The starting design is an 89-residue helical minibinder, modelled against a bacterial four helix bundle protein.

Target sequence: MDLVEMVYRLTEELPASERWGLTSQMRKAAVSVPSNIAEGYGRKATGEYRHHLSIGRASLLELETQVILSQRLGYFRQGEVDAVLNQVQDISKMLSSLVSKLR

Starting binder sequence: NKKKKLAKEIVELYIFNLKKRRDLLKEMAEDEDLDDEEDREAIIFVRNEAKKLAKRATKILKKGVPPEEAKELLKEAKEQSKLFKKVVQ

In silico complex, binder last:
């Protein structure tokens, strides 16, 4: 299951009042991750590649914060949050390693 | 009490996030292939602001987190998030 699917499932637990707030923000951040990885992969210049990977890393950071905040606000049942956070952390480590190799 | 415990946990979350923002922005600013010096200066400015806010939030955390100081920190963290998004997009 990819990160985007996990986040779309998780955000279904958010109340309707958050549709234009946390739901929209989390889904946008989740979609931005694979988009920037794919865009970076197609770039010829290493600097452009690192830039897109950095945008992806920033999106993961925002997503992580929003997930934890939503959990602290009591919006989620336990279970799906741990899976999402583990995936975010795994992708973040992978991107950091890749960026380090491109320097 | 319950209100103080929640405020402490939220401040801890934002300190953690601000430190990660600081480190990512430092890495971006040190990128030799970044040619636009205005972009580099903007990244450095936002990184320094995240660093300052993380330091102040850490001091407040050590003293105990009054709810009013937590509210002020959250307002500042929200403004920092707007700046962060601007420089990384």
């Amino acid at each position: 299951m990819d990160l985007v699917e996990m986040v779309y499932r998780l955000t279904e637990e958010l109340p309707a009042s958050e549709r234009w707030g946390l739901t929209s923000q989390m889904r946008k951040a989740a979609v931005s991750v694979p988009s920037n990885i794919a865009e970076g992969y197609g770039r010829k210049a290493t600097g452009e590649y690192r830039h897109h990977l950095s945008i992806g890393r920033a999106s993961l950071l925002e997503l992580e914060t929003q997930v934890i905040l939503s959990q602290r606000l009591g919006y989620f049942r336990q279970g799906e949050v741990d899976a999402v956070l583990n995936q975010v952390q795994d992708i973040s480590k992978m991107l950091s390693s890749l960026v380090s190799k491109l320097r | 009490n319950k209100k103080k415990k929640l405020a402490k946990e939220i401040v801890e979350l934002y300190i953690f996030n601000l430190k990660k923002r600081r480190d990512l922005l430092k890495e971006m600013a040190e990128d030799e292939d970044l040619d636009d010096e205005e972009d580099r200066e903007a990244i450095i400015f936002v990184r320094n602001e995240a660093k300052k806010l993380a330091k102040r939030a850490t001091k407040i955390l050590k003293k105990g987190v009054p709810p009013e100081e937590a509210k002020e920190l959250l307002k500042e963290a929200k403004e920092q998030s707007k700046l962060f998004k601007k420089v990384v997009q």

The binder lays helices 1 and 3 against a helical face of the target. Along helix 1, L13 rests on target T65, I68 and L69, N17 hydrogen-bonds to target T65, and L24 covers target R57 and A58. Binder K20 and R21 pair with target E64 and E62, while binder E27, D31 and D33 meet the target's basic R57 and R50. From helix 3, F84, K85 and V88 gather around target A58 and E62. All structures and binding effects here are computed estimates that await experimental confirmation.

The first mutant carries K85→R in helix 3 and is predicted to perform on par with the starting design. The lysine leans against target E62, and the arginine forms a salt bridge with it. An ion pair must compete with water, which may explain why this one adds no evident benefit. The starting design remains the current lead.

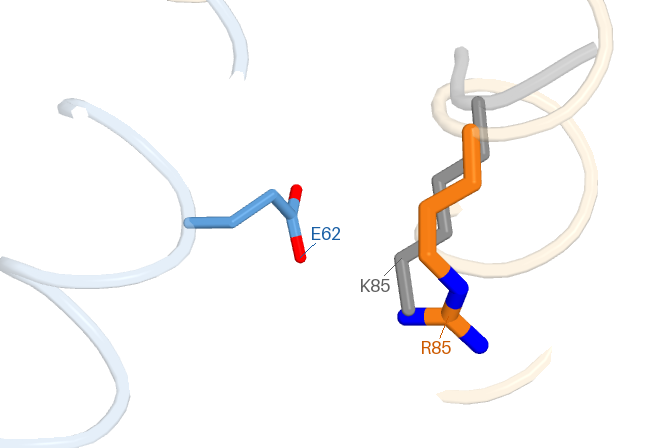
K85→R beside target E62, with the old side chain in gray, the new one in orange and the target in blue. In every panel, a dashed line is a polar contact in that particular model; the description keeps to bonds found in a majority of the models.

After L24→N in helix 1, the modelled interface is plausibly far less stable. The leucine lies across target R57 and A58, whereas the mutant has no reliable placement. A polar amide is probably a poor substitute for a nonpolar side chain against an alanine methyl and an arginine stem.

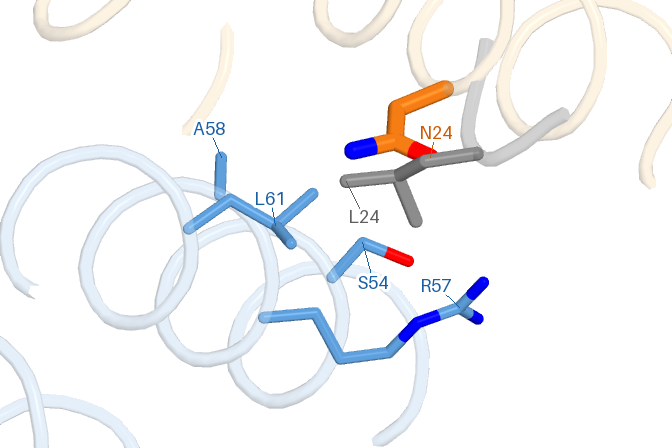
L24→N with target S54, R57, A58 and L61.

The N17→F mutant loses a great deal of predicted affinity. This helix 1 asparagine sits against target T65 and hydrogen-bonds to it. Phenylalanine cannot make that bond and needs more room, and either could explain why no convincing complex emerges.

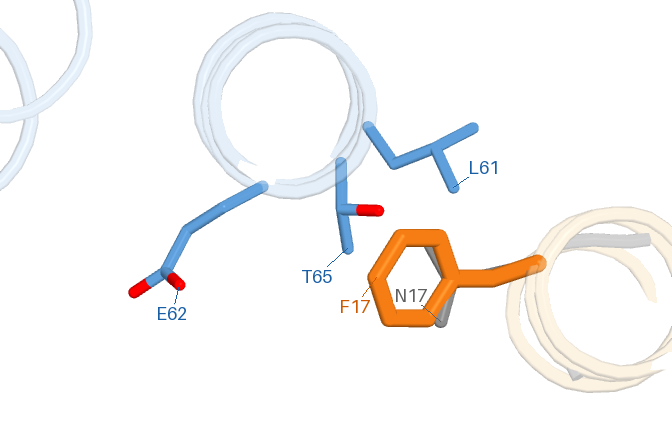
N17→F with target L61, E62 and T65.

At the same position, N17→I is also predicted to perform far worse than the current lead, and its placement is uncertain. Isoleucine is much closer to asparagine in size, so the two results suggest that polar contact with target T65 matters, though shape may also contribute.

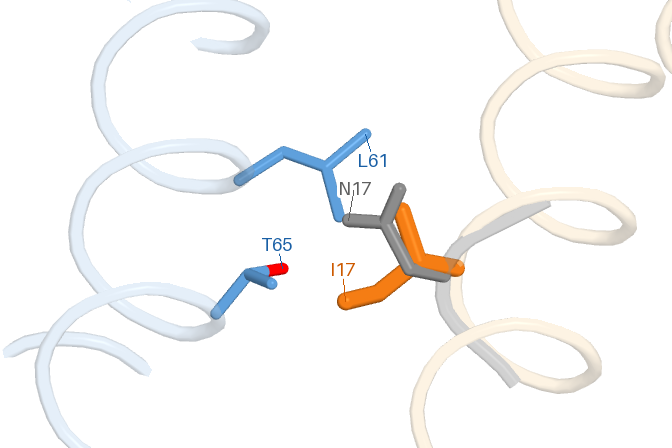
N17→I overlaid on the earlier design's pose, with target L61 and T65.

With E30→Y, late in helix 1, the computed interface is plausibly as stable as before. Neither side chain keeps in contact with the target, which fits a neutral result. The replacement is not kept.

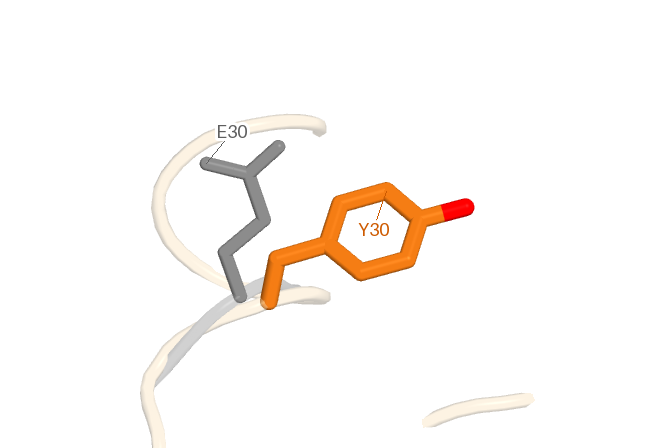
E30→Y, with no target residue near enough to draw.

Early in helix 1, E9→R sharply lowers predicted affinity. The glutamate only grazes target R72, yet the arginine mutant has no dependable binding mode. The likely reason is that a positive charge now faces another where a complementary one had been.

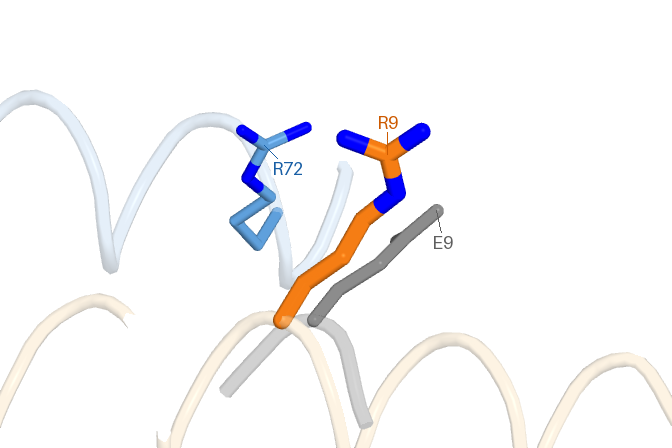
E9→R with target R72.

The helix 3 mutant V88→Y is expected to perform worse than the current lead. Valine fits against target A58, while the tyrosine version cannot be placed with confidence. The large ring may crowd a spot suited to a compact side chain.

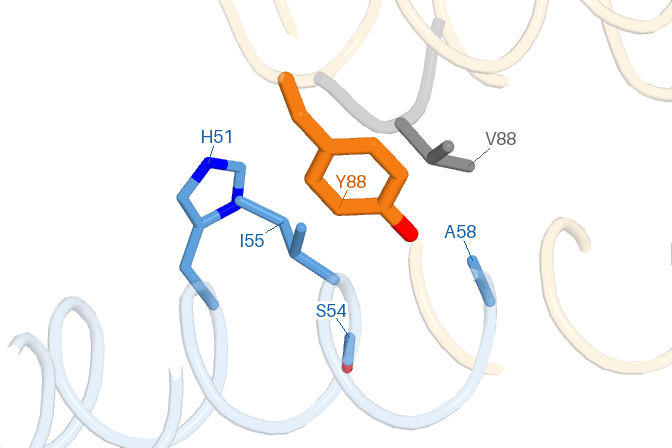
V88→Y with target H51, S54, I55 and A58.

The predicted interface after F84→A, one turn earlier, is plausibly much less stable. The phenylalanine ring spans target A58 and E62, and without it the binder's position is unresolved. A methyl group presumably leaves most of that surface uncovered.

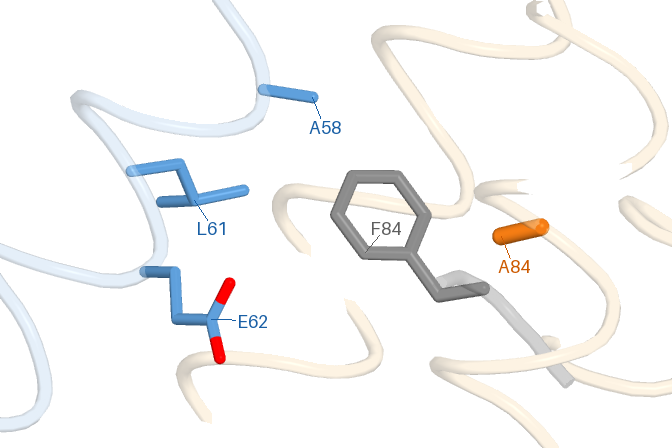
F84→A with target A58, L61 and E62.

The helix 1 mutant R21→K gains predicted affinity and becomes the current lead. Arginine lies along target L61 and forms a salt bridge with target E62, whereas lysine in this model just brushes L61. The positive charge is preserved on a slimmer side chain, but the contacts do not explain the gain.

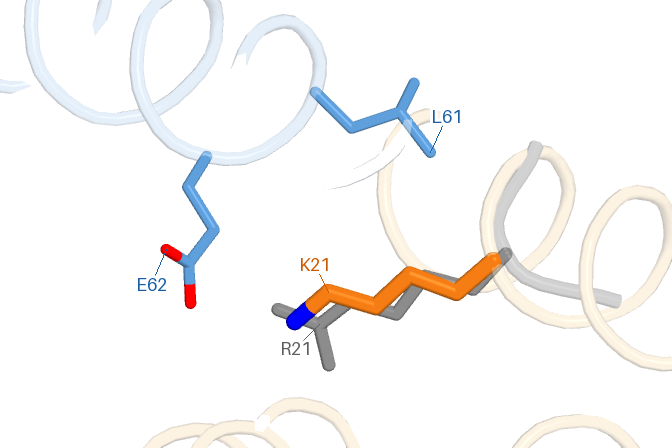
R21→K with target L61 and E62.

Adding F16→R, also in helix 1, gives a mutant predicted to perform far better than the current lead. Phenylalanine makes glancing contact with target E64, and arginine makes equally light contact with target I68, so direct packing does not account for the change. One possibility is that a positive side chain suits this edge, near the acidic E64, better than an aromatic ring does. The current lead now carries both K21 and R16.

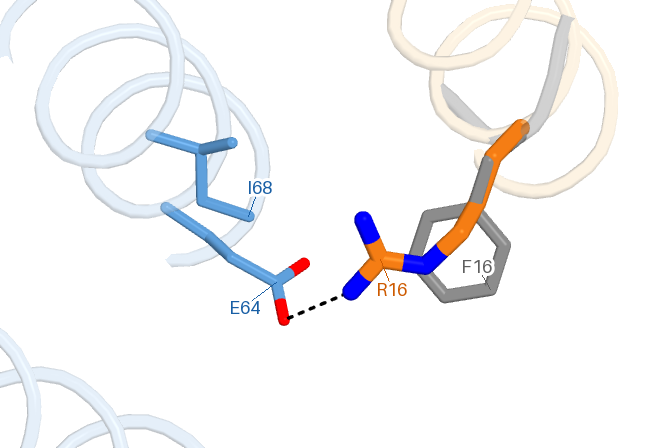
F16→R with target E64 and I68.

After D39→Y in helix 2, the modelled interface is plausibly far less stable. The aspartate has no lasting contact with the target, yet the mutant lacks a well-defined pose. The contacts offer no explanation, though an effect on the binder's own fold is possible.

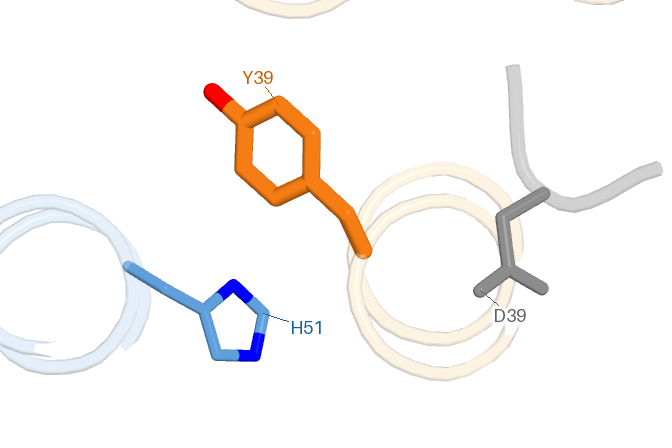
D39→Y overlaid on the earlier design's pose, with target H51.

The helix 3 mutant S81→Y suffers a large loss of predicted affinity. In the current lead, serine hydrogen-bonds to target E62, while tyrosine merely rests against it. Binder F84 and K85 also lose their contact with target E62, and the backbone hydrogen bond between binder Q89 and target H51 disappears. The bulky ring appears to prop this stretch of the binder away from the target.

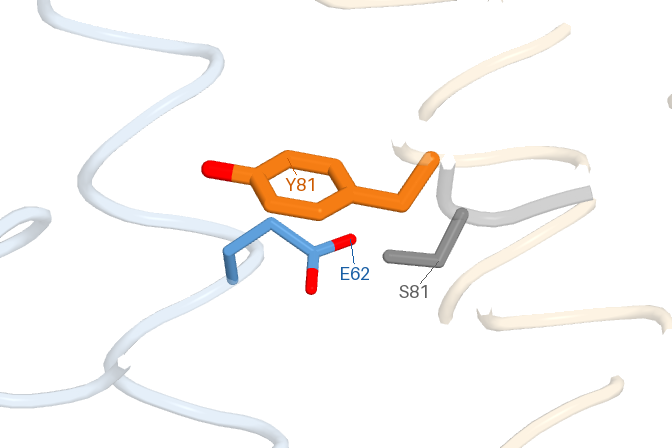
S81→Y with target E62.

Back in helix 1, E9→H is predicted to perform worse than the current lead. In this lead, the glutamate lies against target R72 and forms a salt bridge with it, whereas histidine holds no consistent target contact. Since histidine is mostly neutral, this result and the earlier arginine both suggest that the negative charge is useful here.

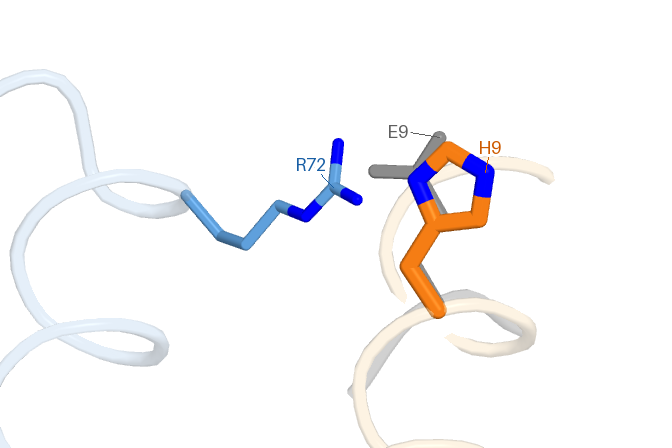
E9→H with target R72.

With K21→A in helix 1, the computed interface is plausibly much less stable. Although the lysine made little contact when first introduced, it forms a salt bridge with target E62 in the current lead. The alanine mutant has no trustworthy pose. Arginine and lysine both support a modelled complex, which points to a need for reach and positive charge.

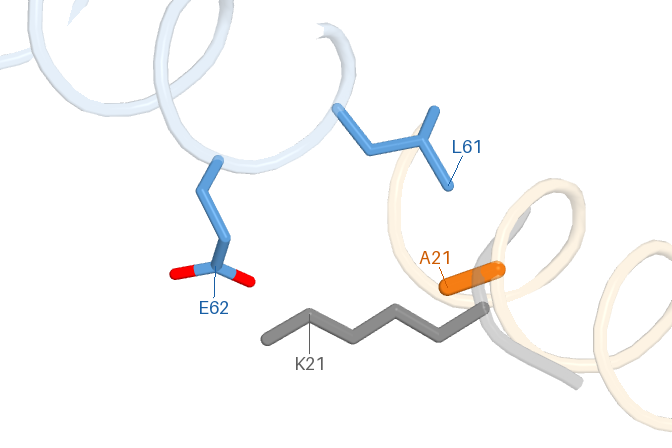
K21→A overlaid on the earlier design's pose, with target L61 and E62.

The helix 3 mutant F84→L loses predicted affinity heavily. The ring's contact with target A58 and E62 gives way to an uncertain binding mode. Leucine is still hydrophobic, so that property alone seems insufficient, and the breadth or flatness of the ring probably matters.

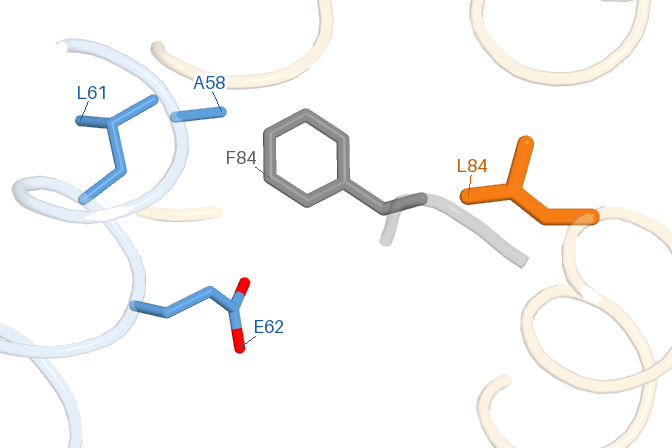
F84→L overlaid on the earlier design's pose, with target A58, L61 and E62.

Tried again on the current lead, K85→R is predicted to perform on par with it and is not kept. Arginine once more turns simple contact with target E62 into a salt bridge. However, binder S81 loses its hydrogen bond to that glutamate, and binder Q89 loses its backbone hydrogen bond with target H51, so the changes may cancel.

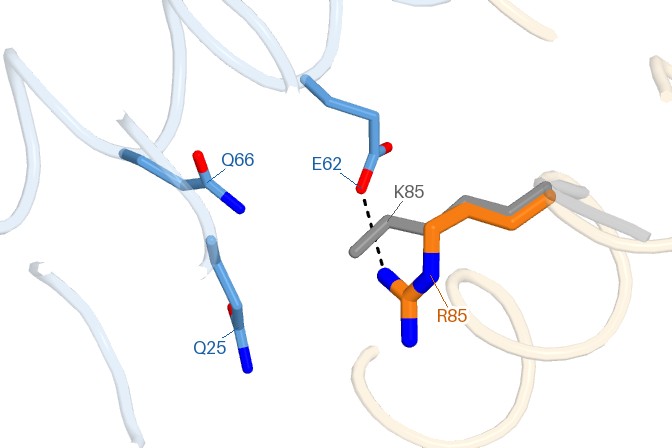
K85→R with target Q25, E62 and Q66.

After D31→Q, in the loop following helix 1, the predicted interface is plausibly less stable. Aspartate forms a salt bridge with target R50. Glutamine still reaches that arginine but carries no charge, suggesting that the ion pair contributes more than contact alone.

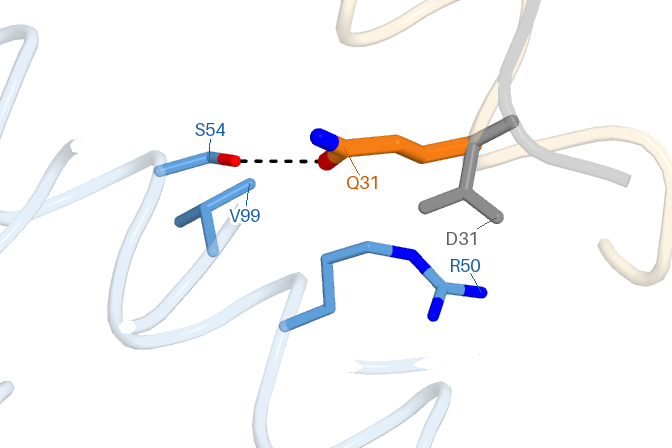
D31→Q with target R50, S54 and V99.

The helix 3 mutant K85→N roughly keeps its predicted affinity, and the current lead stands. Lysine lies against target E62, which the shorter asparagine scarcely reaches. With both closer and looser contact proving neutral, this position appears to contribute little.

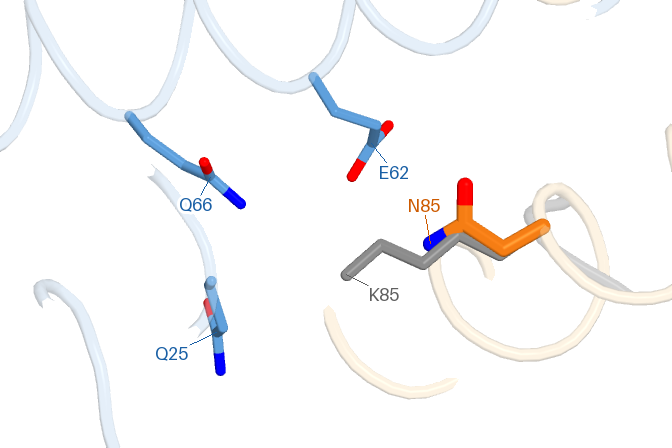
K85→N with target Q25, E62 and Q66.

Next door, F84→R is predicted to perform far worse than the current lead. With the ring gone from target A58 and E62, no reliable complex is found. Arginine could in principle pair with that glutamate, but like alanine and leucine it apparently cannot stand in for the aromatic surface.

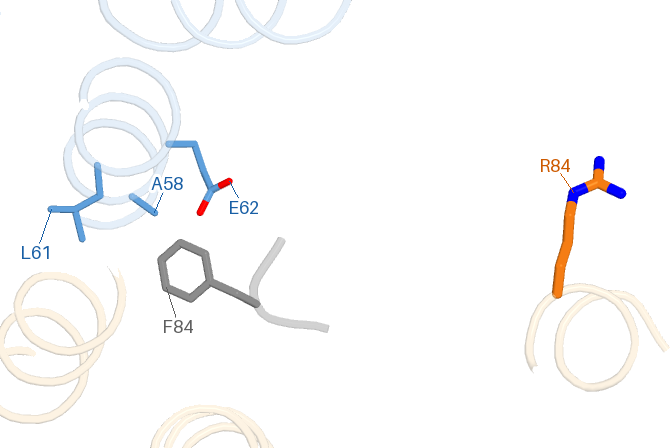
F84→R overlaid on the earlier design's pose, with target A58, L61 and E62.

The best design overall carries R21→K and F16→R. It has a confidently modelled interface and is predicted to bind far better than the starting design.

Final binder sequence: NKKKKLAKEIVELYIRNLKKKRDLLKEMAEDEDLDDEEDREAIIFVRNEAKKLAKRATKILKKGVPPEEAKELLKEAKEQSKLFKKVVQ

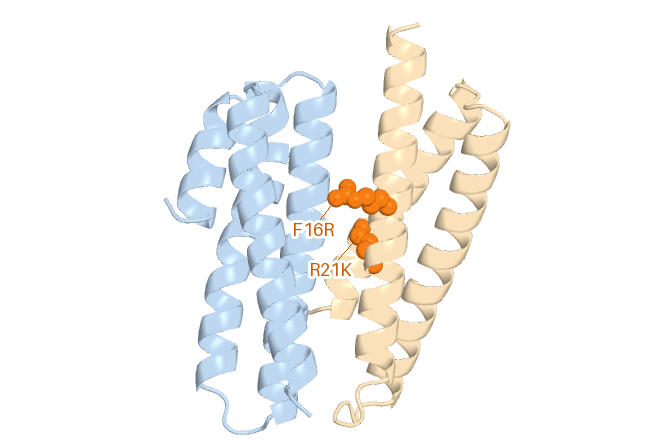
The final complex, with the target in pale blue, the binder in pale orange and the replaced side chains R16 and K21 as orange spheres.

Against this target, the predictions favor a closely fitted centre. It has a nonpolar side chain such as leucine at binder position 24 over target R57, A58 and L61, phenylalanine at 84 over target A58 and E62, and a compact valine at 88 against target I55 and A58. Small hydrogen-bonding residues suit binder positions 17 and 81, facing target T65 and E62 respectively. Binder L13, K20, E27 and D33 also make contact, but their importance is untested.

Around that centre, the predictions favor complementary charges: acids at binder positions 9 and 31 for target R72 and R50, and lysine at 21 for target E62. Arginine is strongly preferred to phenylalanine at binder position 16, despite little direct contact. Binder positions 30 and 85 tolerate the replacements tried. The changes to avoid are bulky rings at 81 or 88, hydrophobic residues at 17, a polar amide at 24, loss of the ring at 84, and loss of the matching charges at 9, 21 or 31. Tyrosine in place of binder D39 is also strongly disfavored, so a position without target contacts is not necessarily free to change.